The starting design is a 64-residue minibinder with three strands and a helix, and modelling finds no reliable position for it on its target, phosphopantetheine adenylyltransferase. Every structure and every effect on binding described here comes from computation, not from experiment.

Target sequence: MIAIYPGSFDPITLGHLDIIERGSGLFEQIIVAVLCNPSKQPLFSVEKRLEQIRHCTQHLTNVTVDSFNGLTVDYAKQKQATVLLRGLRVLSDFEKELQMAHTNQTLWDGVETVFLATAKEYSFLSSSIVKEIAKFGGSVDHLVPPSILADICSSYPSP

Starting binder sequence: RNSDNYEIEMRFENLNGYEYLEVKAFPKGEPEPAVELKFDASGFKSREEAEEFADSLIDRWWNR

Predicted structure:
């Protein structure tokens, strides 16, 4: 089975990487799919995010990285990926996630949504929290892959 | 479901009319699961098909 792991990954976090690493053992292939979101002002360009994710996942032979526009379920159908992979954190609204899974299945009945619990140490972690900490000068070296620390620091000048 | 190397715990649950399957896979004799996942169960023809789907995922993970 091929799984799509969709997200903005702006930036990728250790919580995302945990889900990718665990998912690589559950599925034959994972496509980490960066959603292009024109209504947001992203910290990193799509191309930069693809580079960042490829660098920290290069040790996983069954992981590829791509970007897409539009509905995730349409992208999954185009790639013949029958699984949508989602991470669940303490902050996640599982009821809304489950409702979205039902909705996607009505759009394409070949898709199944699999929810994977994050490791306890990353249960609070999101890209937004990383950006907030970095914006106020806090350290994020324990929250993101080491390879992207310089990118984050250069995006937030020291006070 | 069980094997020589791990134990699988499966539980069907309902959340506001949406049936889902909760799956935990434990290394033999350990109290914490190595894998914990959930998925929408109502898209399968039967509970047995949902359980087979879950078992195939855990078997792949354990034999990787």
């Amino acid at each position: 089975m091929i799984a799509i792991y969709p997200g903005s990954f702006d930036p990728i976090t250790l919580g995302h990487l945990d889900i990718i690493e665990r998912g690589s053992g559950l599925f034959e292939q994972i496509i980490v799919a960066v959603l292009c979101n024109p209504s947001k002002q992203p910290l990193f360009s799509v191309e930069k995010r693809l580079e960042q994710i490829r660098h920290c996942t290069q040790h996983l032979t069954n992981v590829t990285v791509d970007s897409f526009n539009g509905l995730t379920v349409d992208y999954a159908k185009q790639k013949q990926a029958t699984v949508l992979l989602r991470g669940l954190r303490v902050l996640s609204d599982f009821e809304k996630e489950l409702q979205m899974a039902h909705t996607n299945q009505t759009l394409w009945d070949g898709v199944e949504t699999v929810f994977l619990a994050t490791a306890k140490e990353y249960s609070f972690l999101s890209s937004s929290i990383v950006k907030e900490i970095a914006k106020f000068g806090g350290s994020v070296d324990h929250l993101v892959p080491p390879s992207i620390l310089a990118d984050i620091c250069s995006s937030y000048p020291s006070p | 479901r069980n094997s020589d190397n791990y134990e699988i715990e499966m539980r069907f649950e309902n959340l506001n009319g949406y049936e889902y399957l909760e799956v935990k896979a434990f290394p033999k004799g350990e109290p914490e699961p190595a894998v914990e996942l959930k998925f929408d169960a109502s898209g399968f023809k039967s509970r047995e098909e949902a359980e087979e789907f879950a078992d195939s995922l855990i078997d792949r993970w354990w034999n990787r």

Each variant is made from the best design so far, and all mutations are in the binder. The first, L15M+L57F, changes a leucine in the first strand and another in the helix, neither with assignable contacts. Applied to this binder, the pair is predicted to be detrimental to binding. The flexible methionine and aromatic phenylalanine leave its position uncertain, so contacts cannot explain the loss.

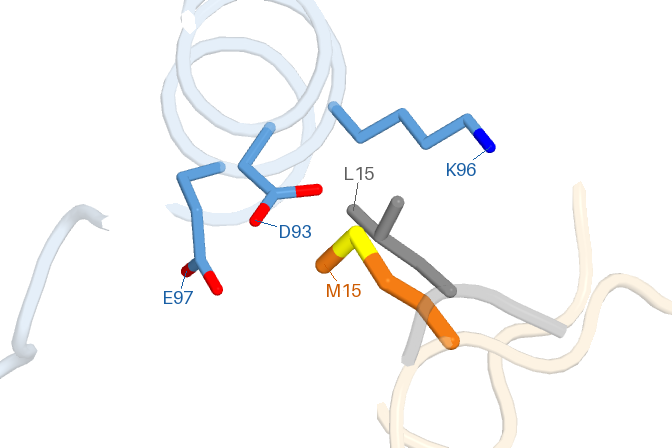
L15M is shown near target Asp93, Lys96 and Glu97, with the old binder overlaid on the variant's pose; close-ups show the old side chain in gray, the new in orange and target residues in blue. Here and below, any dashes link polar atoms that lie close in one sampled model; the text counts only contacts that most of the models share.

L15I+W61Y puts a beta-branched side chain in the first strand and a smaller aromatic ring in the helix. With these mutations included, the binder is expected to underperform the starting design. Isoleucine generally suits strands, but no dependable binding mode emerges.

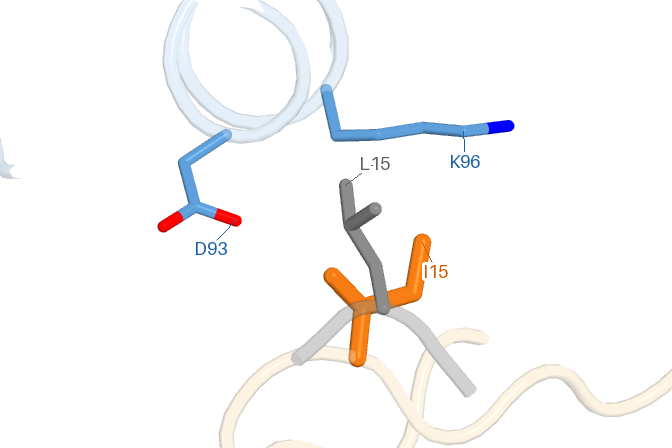
L15I is overlaid near target Asp93 and Lys96.

S56L+L57Y changes neighbouring helix residues, replacing a small polar serine with leucine and a leucine with tyrosine. Carrying both, the binder is modelled to bind worse than the starting design. The added bulk does not settle it on the target.

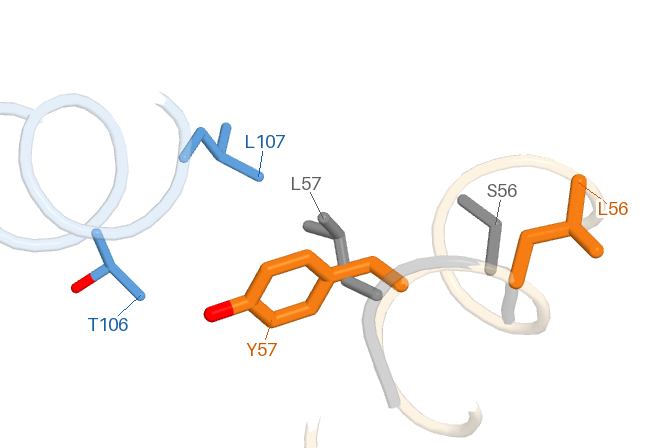
S56L and L57Y are overlaid near target Thr106 and Leu107.

E32D+F44V shortens two loop side chains, one acidic and one aromatic. For this variant, we would expect weaker binding than for the starting design. Its placement also remains unresolved, which leaves the cause open.

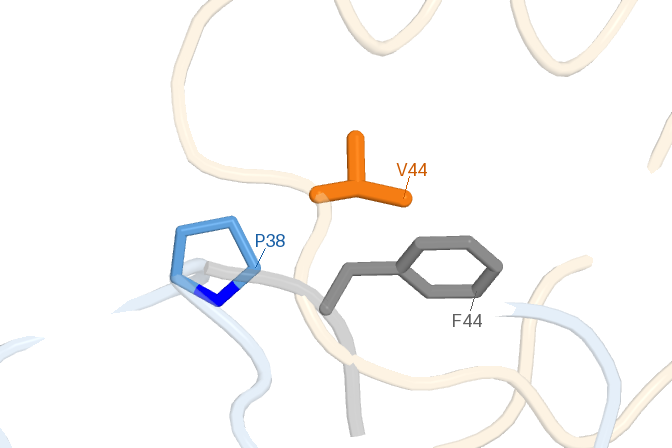
F44V is overlaid near target Pro38.

Y20H+F39Y makes aromatic positions in the second and third strands more polar. Applied to the starting design, these mutations are predicted to harm binding. Both new rings can form hydrogen bonds, but the model is too uncertain to identify any partners.

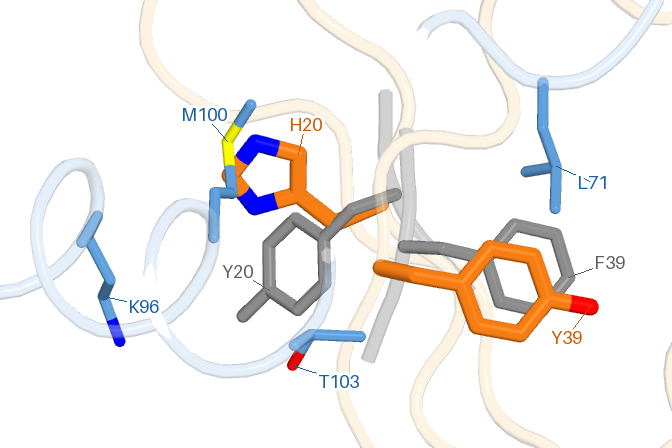
Y20H and F39Y are overlaid near target Leu71, Lys96, Met100 and Thr103.

Y18G+K38I removes a ring from the second strand and a positive charge from the third. As long as the pair is present, the binder is expected to trail the starting design. Glycine can destabilize a strand, although there is no trustworthy interface against which to check that explanation.

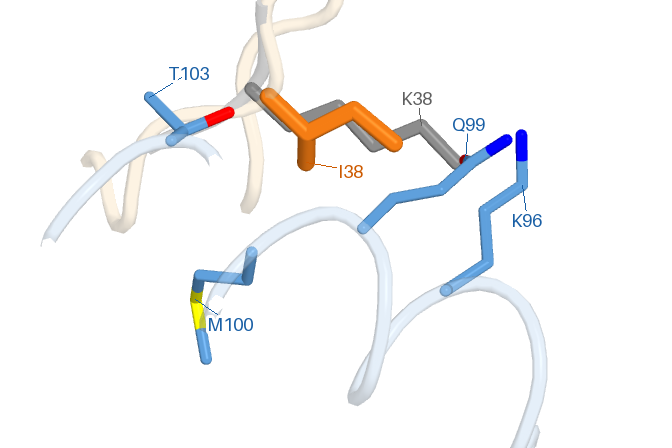
K38I is overlaid near target Lys96, Gln99, Met100 and Thr103.

K38E+R64K reverses the charge at the same third-strand position and exchanges the terminal arginine for lysine. Carrying these changes, the binder is predicted to bind less well than the starting design. It again lacks a well-defined site, so no particular charge interaction can be blamed.

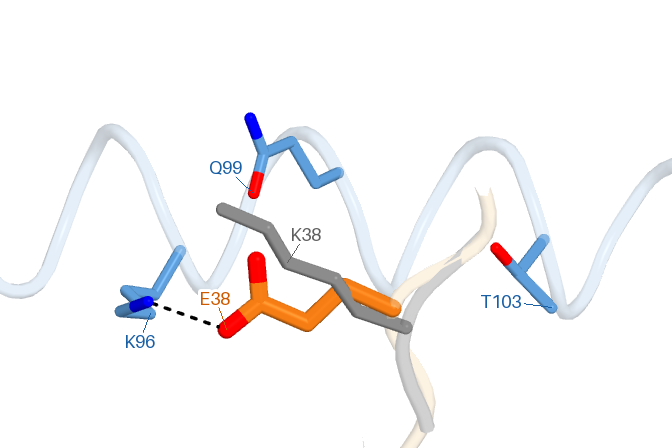
K38E is overlaid near target Lys96, Gln99 and Thr103.

L15K+N16H introduces a charge into the first strand and a histidine into the adjoining loop. For this variant, computed binding is weaker than for the starting design. Its contacts cannot be assigned either, and the starting sequence remains the best design so far.

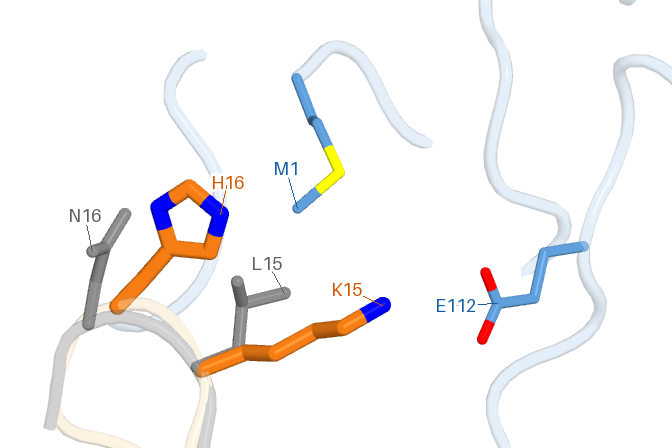
L15K and N16H are overlaid near target Met1 and Glu112.

D40L replaces a third-strand aspartate, which has no defined partner, with a hydrophobic residue of similar shape. Applied to this binder, it is predicted to be highly beneficial for binding. The binder now takes up a well-defined position, with Leu40 against target Leu98, Ala101 and His102. This largely nonpolar helical patch probably suits leucine because burying aspartate there would strip water from a charged group with little compensation. As the only mutation, D40L accounts for the gain, and it is carried forward.

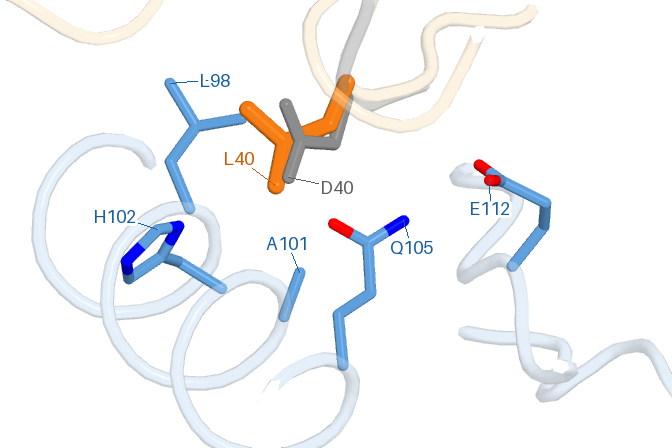
D40L is shown with target Leu98, Ala101, His102, Gln105 and Glu112.

L15V+F39Y alters two residues at this interface. Binder Leu15 rests against target Phe94, Glu95 and Leu98, while binder Phe39 only grazes the target strand at Thr113, Val114 and Phe115. With the pair included, the binder is expected to fall far below the D40L design. Its position becomes uncertain again. Valine may be too short to reach the target helix, or the tyrosine hydroxyl may be hard to accommodate beside the strand; this variant cannot separate the two.

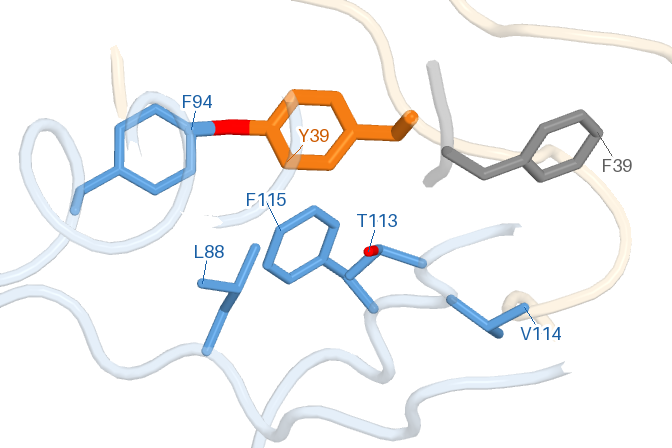
F39Y is shown with target Leu88, Phe94, Thr113, Val114 and Phe115.

N16G+E36L changes a loop and the third strand. Binder Asn16 lies against target Glu95 and forms a hydrogen bond with it, while binder Glu36 contacts target Ala117 and pairs with it backbone to backbone. Carrying both mutations, the binder is predicted to bind better than the best design so far. Gly16 loses the hydrogen bond and only brushes target Glu95, whereas Leu36 preserves both interactions with target Ala117. The contacts alone do not explain the gain. Leucine may suit the nonpolar alanine better than glutamate does, or glycine may ease the turn. Both are kept.

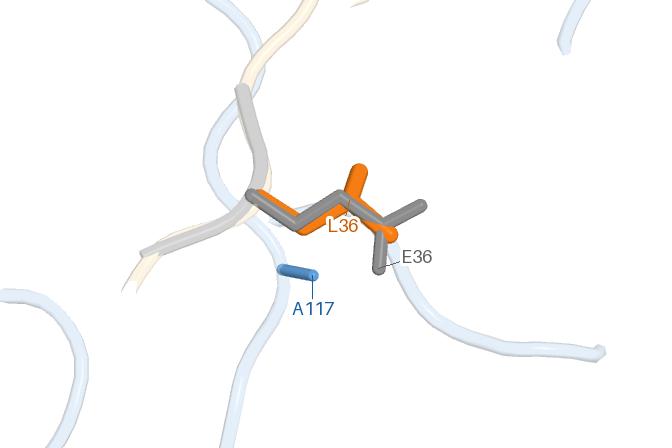
E36L is shown beside target Ala117.

L37I+W62I changes binder Leu37, which sits against target Leu26 and Leu116, and binder Trp62, a helix residue with no consistent target contact. For this variant, we would expect stronger binding than for the best design so far. Ile37 retains target Leu116 and trades Leu26 for Val114, while Ile62 still has no regular partner on the target. Beta branching may favour the strand conformation and its fit against the target strand, although an indirect contribution from position 62 is also possible. Both mutations are carried forward.

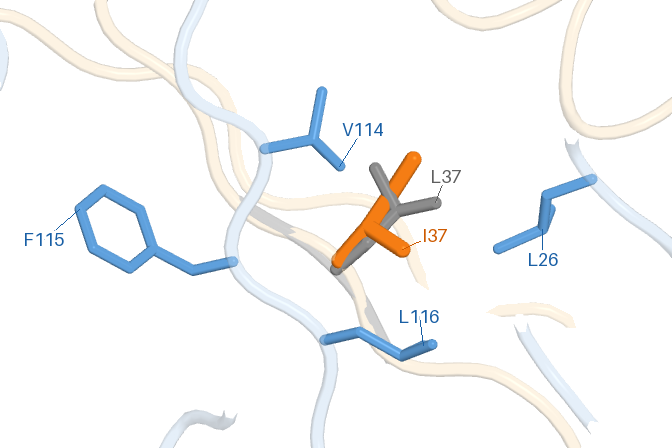
L37I is shown with target Leu26, Val114, Phe115 and Leu116.

K38M+L40I makes two changes in the third strand. Binder Lys38 lies along target Leu88 and Phe94 and shares a backbone hydrogen bond with target Phe115; binder Leu40 occupies the patch of target Leu98, Ala101 and His102. Applied to the best design so far, the pair is predicted to weaken binding. Met38 now meets target Leu26, Val114 and Leu116, and Ile40 makes only glancing contact with target Thr113 and Val114.

The strand appears to have slipped by one residue: the hydrogen bond to target Arg22 passes from binder Ala34 to Val35, and the pairing with target Ala117 passes from binder Leu36 to Ile37. Because successive side chains in a strand point in opposite directions, such a shift gives them quite different neighbours. Withdrawing position 40 from its helical patch plausibly contributes to the loss, but either mutation could cause the slip.

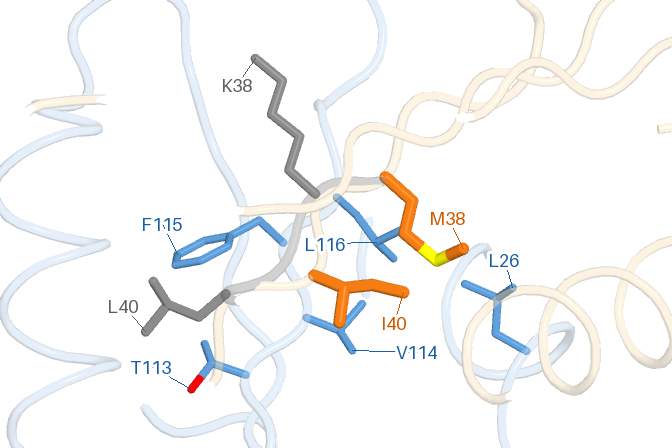
K38M and L40I are overlaid near target Leu26, Thr113, Val114, Phe115 and Leu116.

E32Q+R64N replaces two charged loop residues with neutral amides. Binder Glu32 forms a salt bridge with target Lys120, and binder Arg64 just reaches target Gly25. With these mutations included, the binder is expected to underperform the best design so far by a wide margin. It can no longer be placed reliably. Loss of the salt bridge is a reasonable explanation, since glutamine keeps the length but not the charge, though the terminal change may also matter.

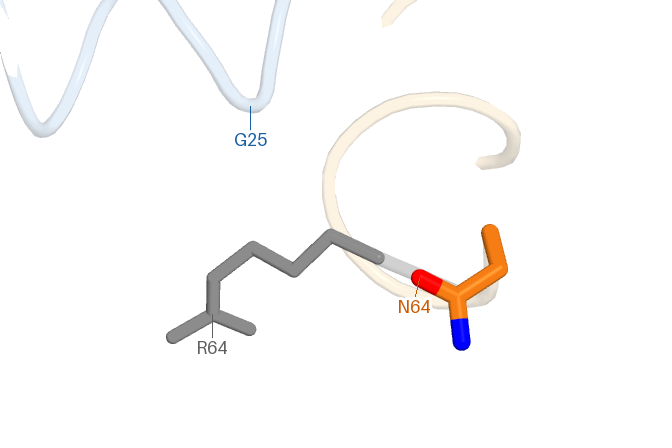
R64N is shown near target Gly25, with the variant overlaid on the earlier design's pose.

Y20W+L36M enlarges binder Tyr20, which contacts target Phe94 and Leu98, and replaces binder Leu36, the partner of target Ala117, with an unbranched residue. Carrying the pair, the binder is modelled to bind worse than the best design so far. Trp20 and Met36 keep those same partners, and the backbone hydrogen bond survives, but binder Ile37 loses contact with target Leu116. One or both new side chains may disturb the neighbouring fit even while preserving their own contacts.

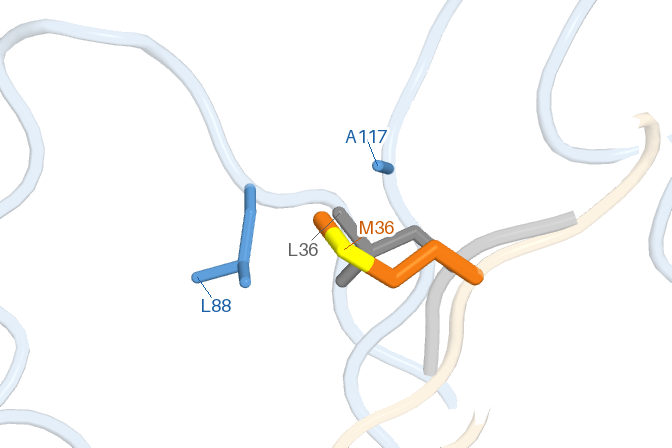
L36M is shown with target Leu88 and Ala117.

I37W+F39S enlarges one third-strand side chain and shrinks another on the same face. Binder Ile37 sits against target Val114 and Leu116, and binder Phe39 by now also rests on Val114. For this variant, we would expect far weaker binding than for the best design so far. No dependable binding mode remains. Tryptophan may crowd the paired strands, while serine may leave a gap in their hydrophobic packing.

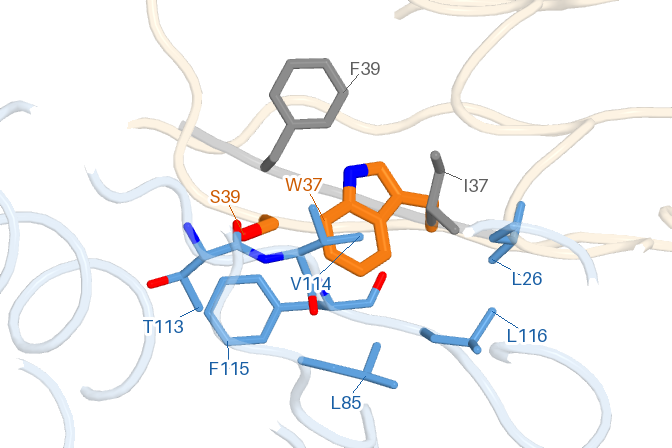
I37W and F39S are overlaid on the earlier pose near target Leu26, Leu85, Val114 and Leu116.

G43Y adds a large ring at a loop glycine that lightly contacts target Gln105 and Glu112. Applied to the best design so far, it is predicted to be strongly detrimental to binding. The binder loses its defined position. There may be too little room for tyrosine, or the loop may need a backbone conformation that glycine adopts more readily.

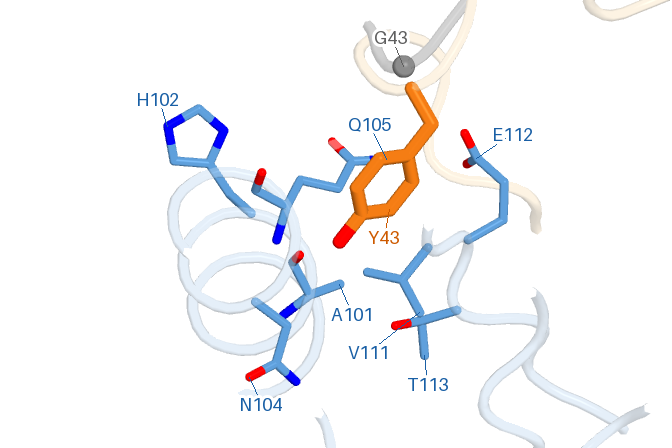
G43Y is overlaid on the earlier pose near target Ala101, His102, Gln105 and Glu112.

The best design overall carries N16G+E36L+L37I+D40L+W62I. It has a well-defined modelled interface and is predicted to bind far better than the starting design.

Final binder sequence: RNSDNYEIEMRFENLGGYEYLEVKAFPKGEPEPAVLIKFLASGFKSREEAEEFADSLIDRWINR

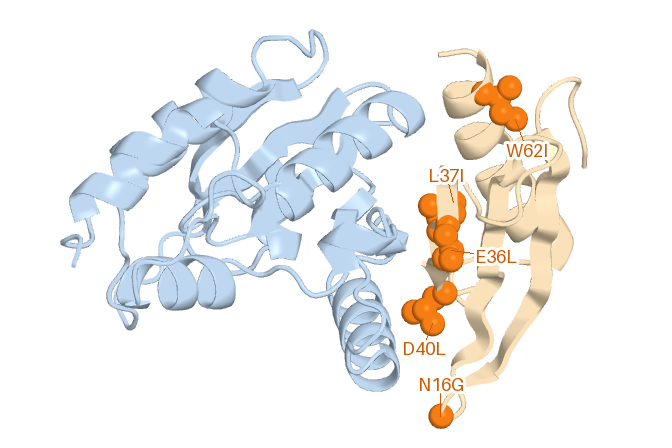
The final complex is shown with the target in pale blue, the binder in pale orange and the side chains that differ from the start as orange spheres.

The predictions favour a binder that lays its third strand alongside a strand of the target in a particular register. The backbones of binder Leu36 and Lys38 pair with target Ala117 and Phe115, and the backbone of binder Ala34 bonds to target Arg22. The clearest side-chain preference is for leucine over aspartate at binder position 40, facing target Leu98, Ala101 and His102. Binder Leu15, Tyr18 and Tyr20 extend this hydrophobic and aromatic cover over the target's helical surface from Phe94 to His102.

On the strand's other face, the favoured side chains are nonpolar: binder Val35, Ile37 and Phe39 together meet target Leu26, Val114 and Leu116. The binder helix adds Phe53, Leu57, Arg60 and Trp61, which between them cover target Met1 and Gly25 through Glu28 and reach Glu112 and Val114. From the binder's loops, Phe44 contacts target Glu112, and the acidic Glu32 pairs with target Lys120.

The predictions also favour keeping glycine at binder position 43, where tyrosine alone is very costly. Evidence from paired mutations is less specific, but it argues against shortening Leu15, neutralizing Glu32, placing tryptophan at position 20 or 37, or making Phe39 more polar. Even changes as mild as K38M+L40I are best avoided when they move the modelled strand out of register.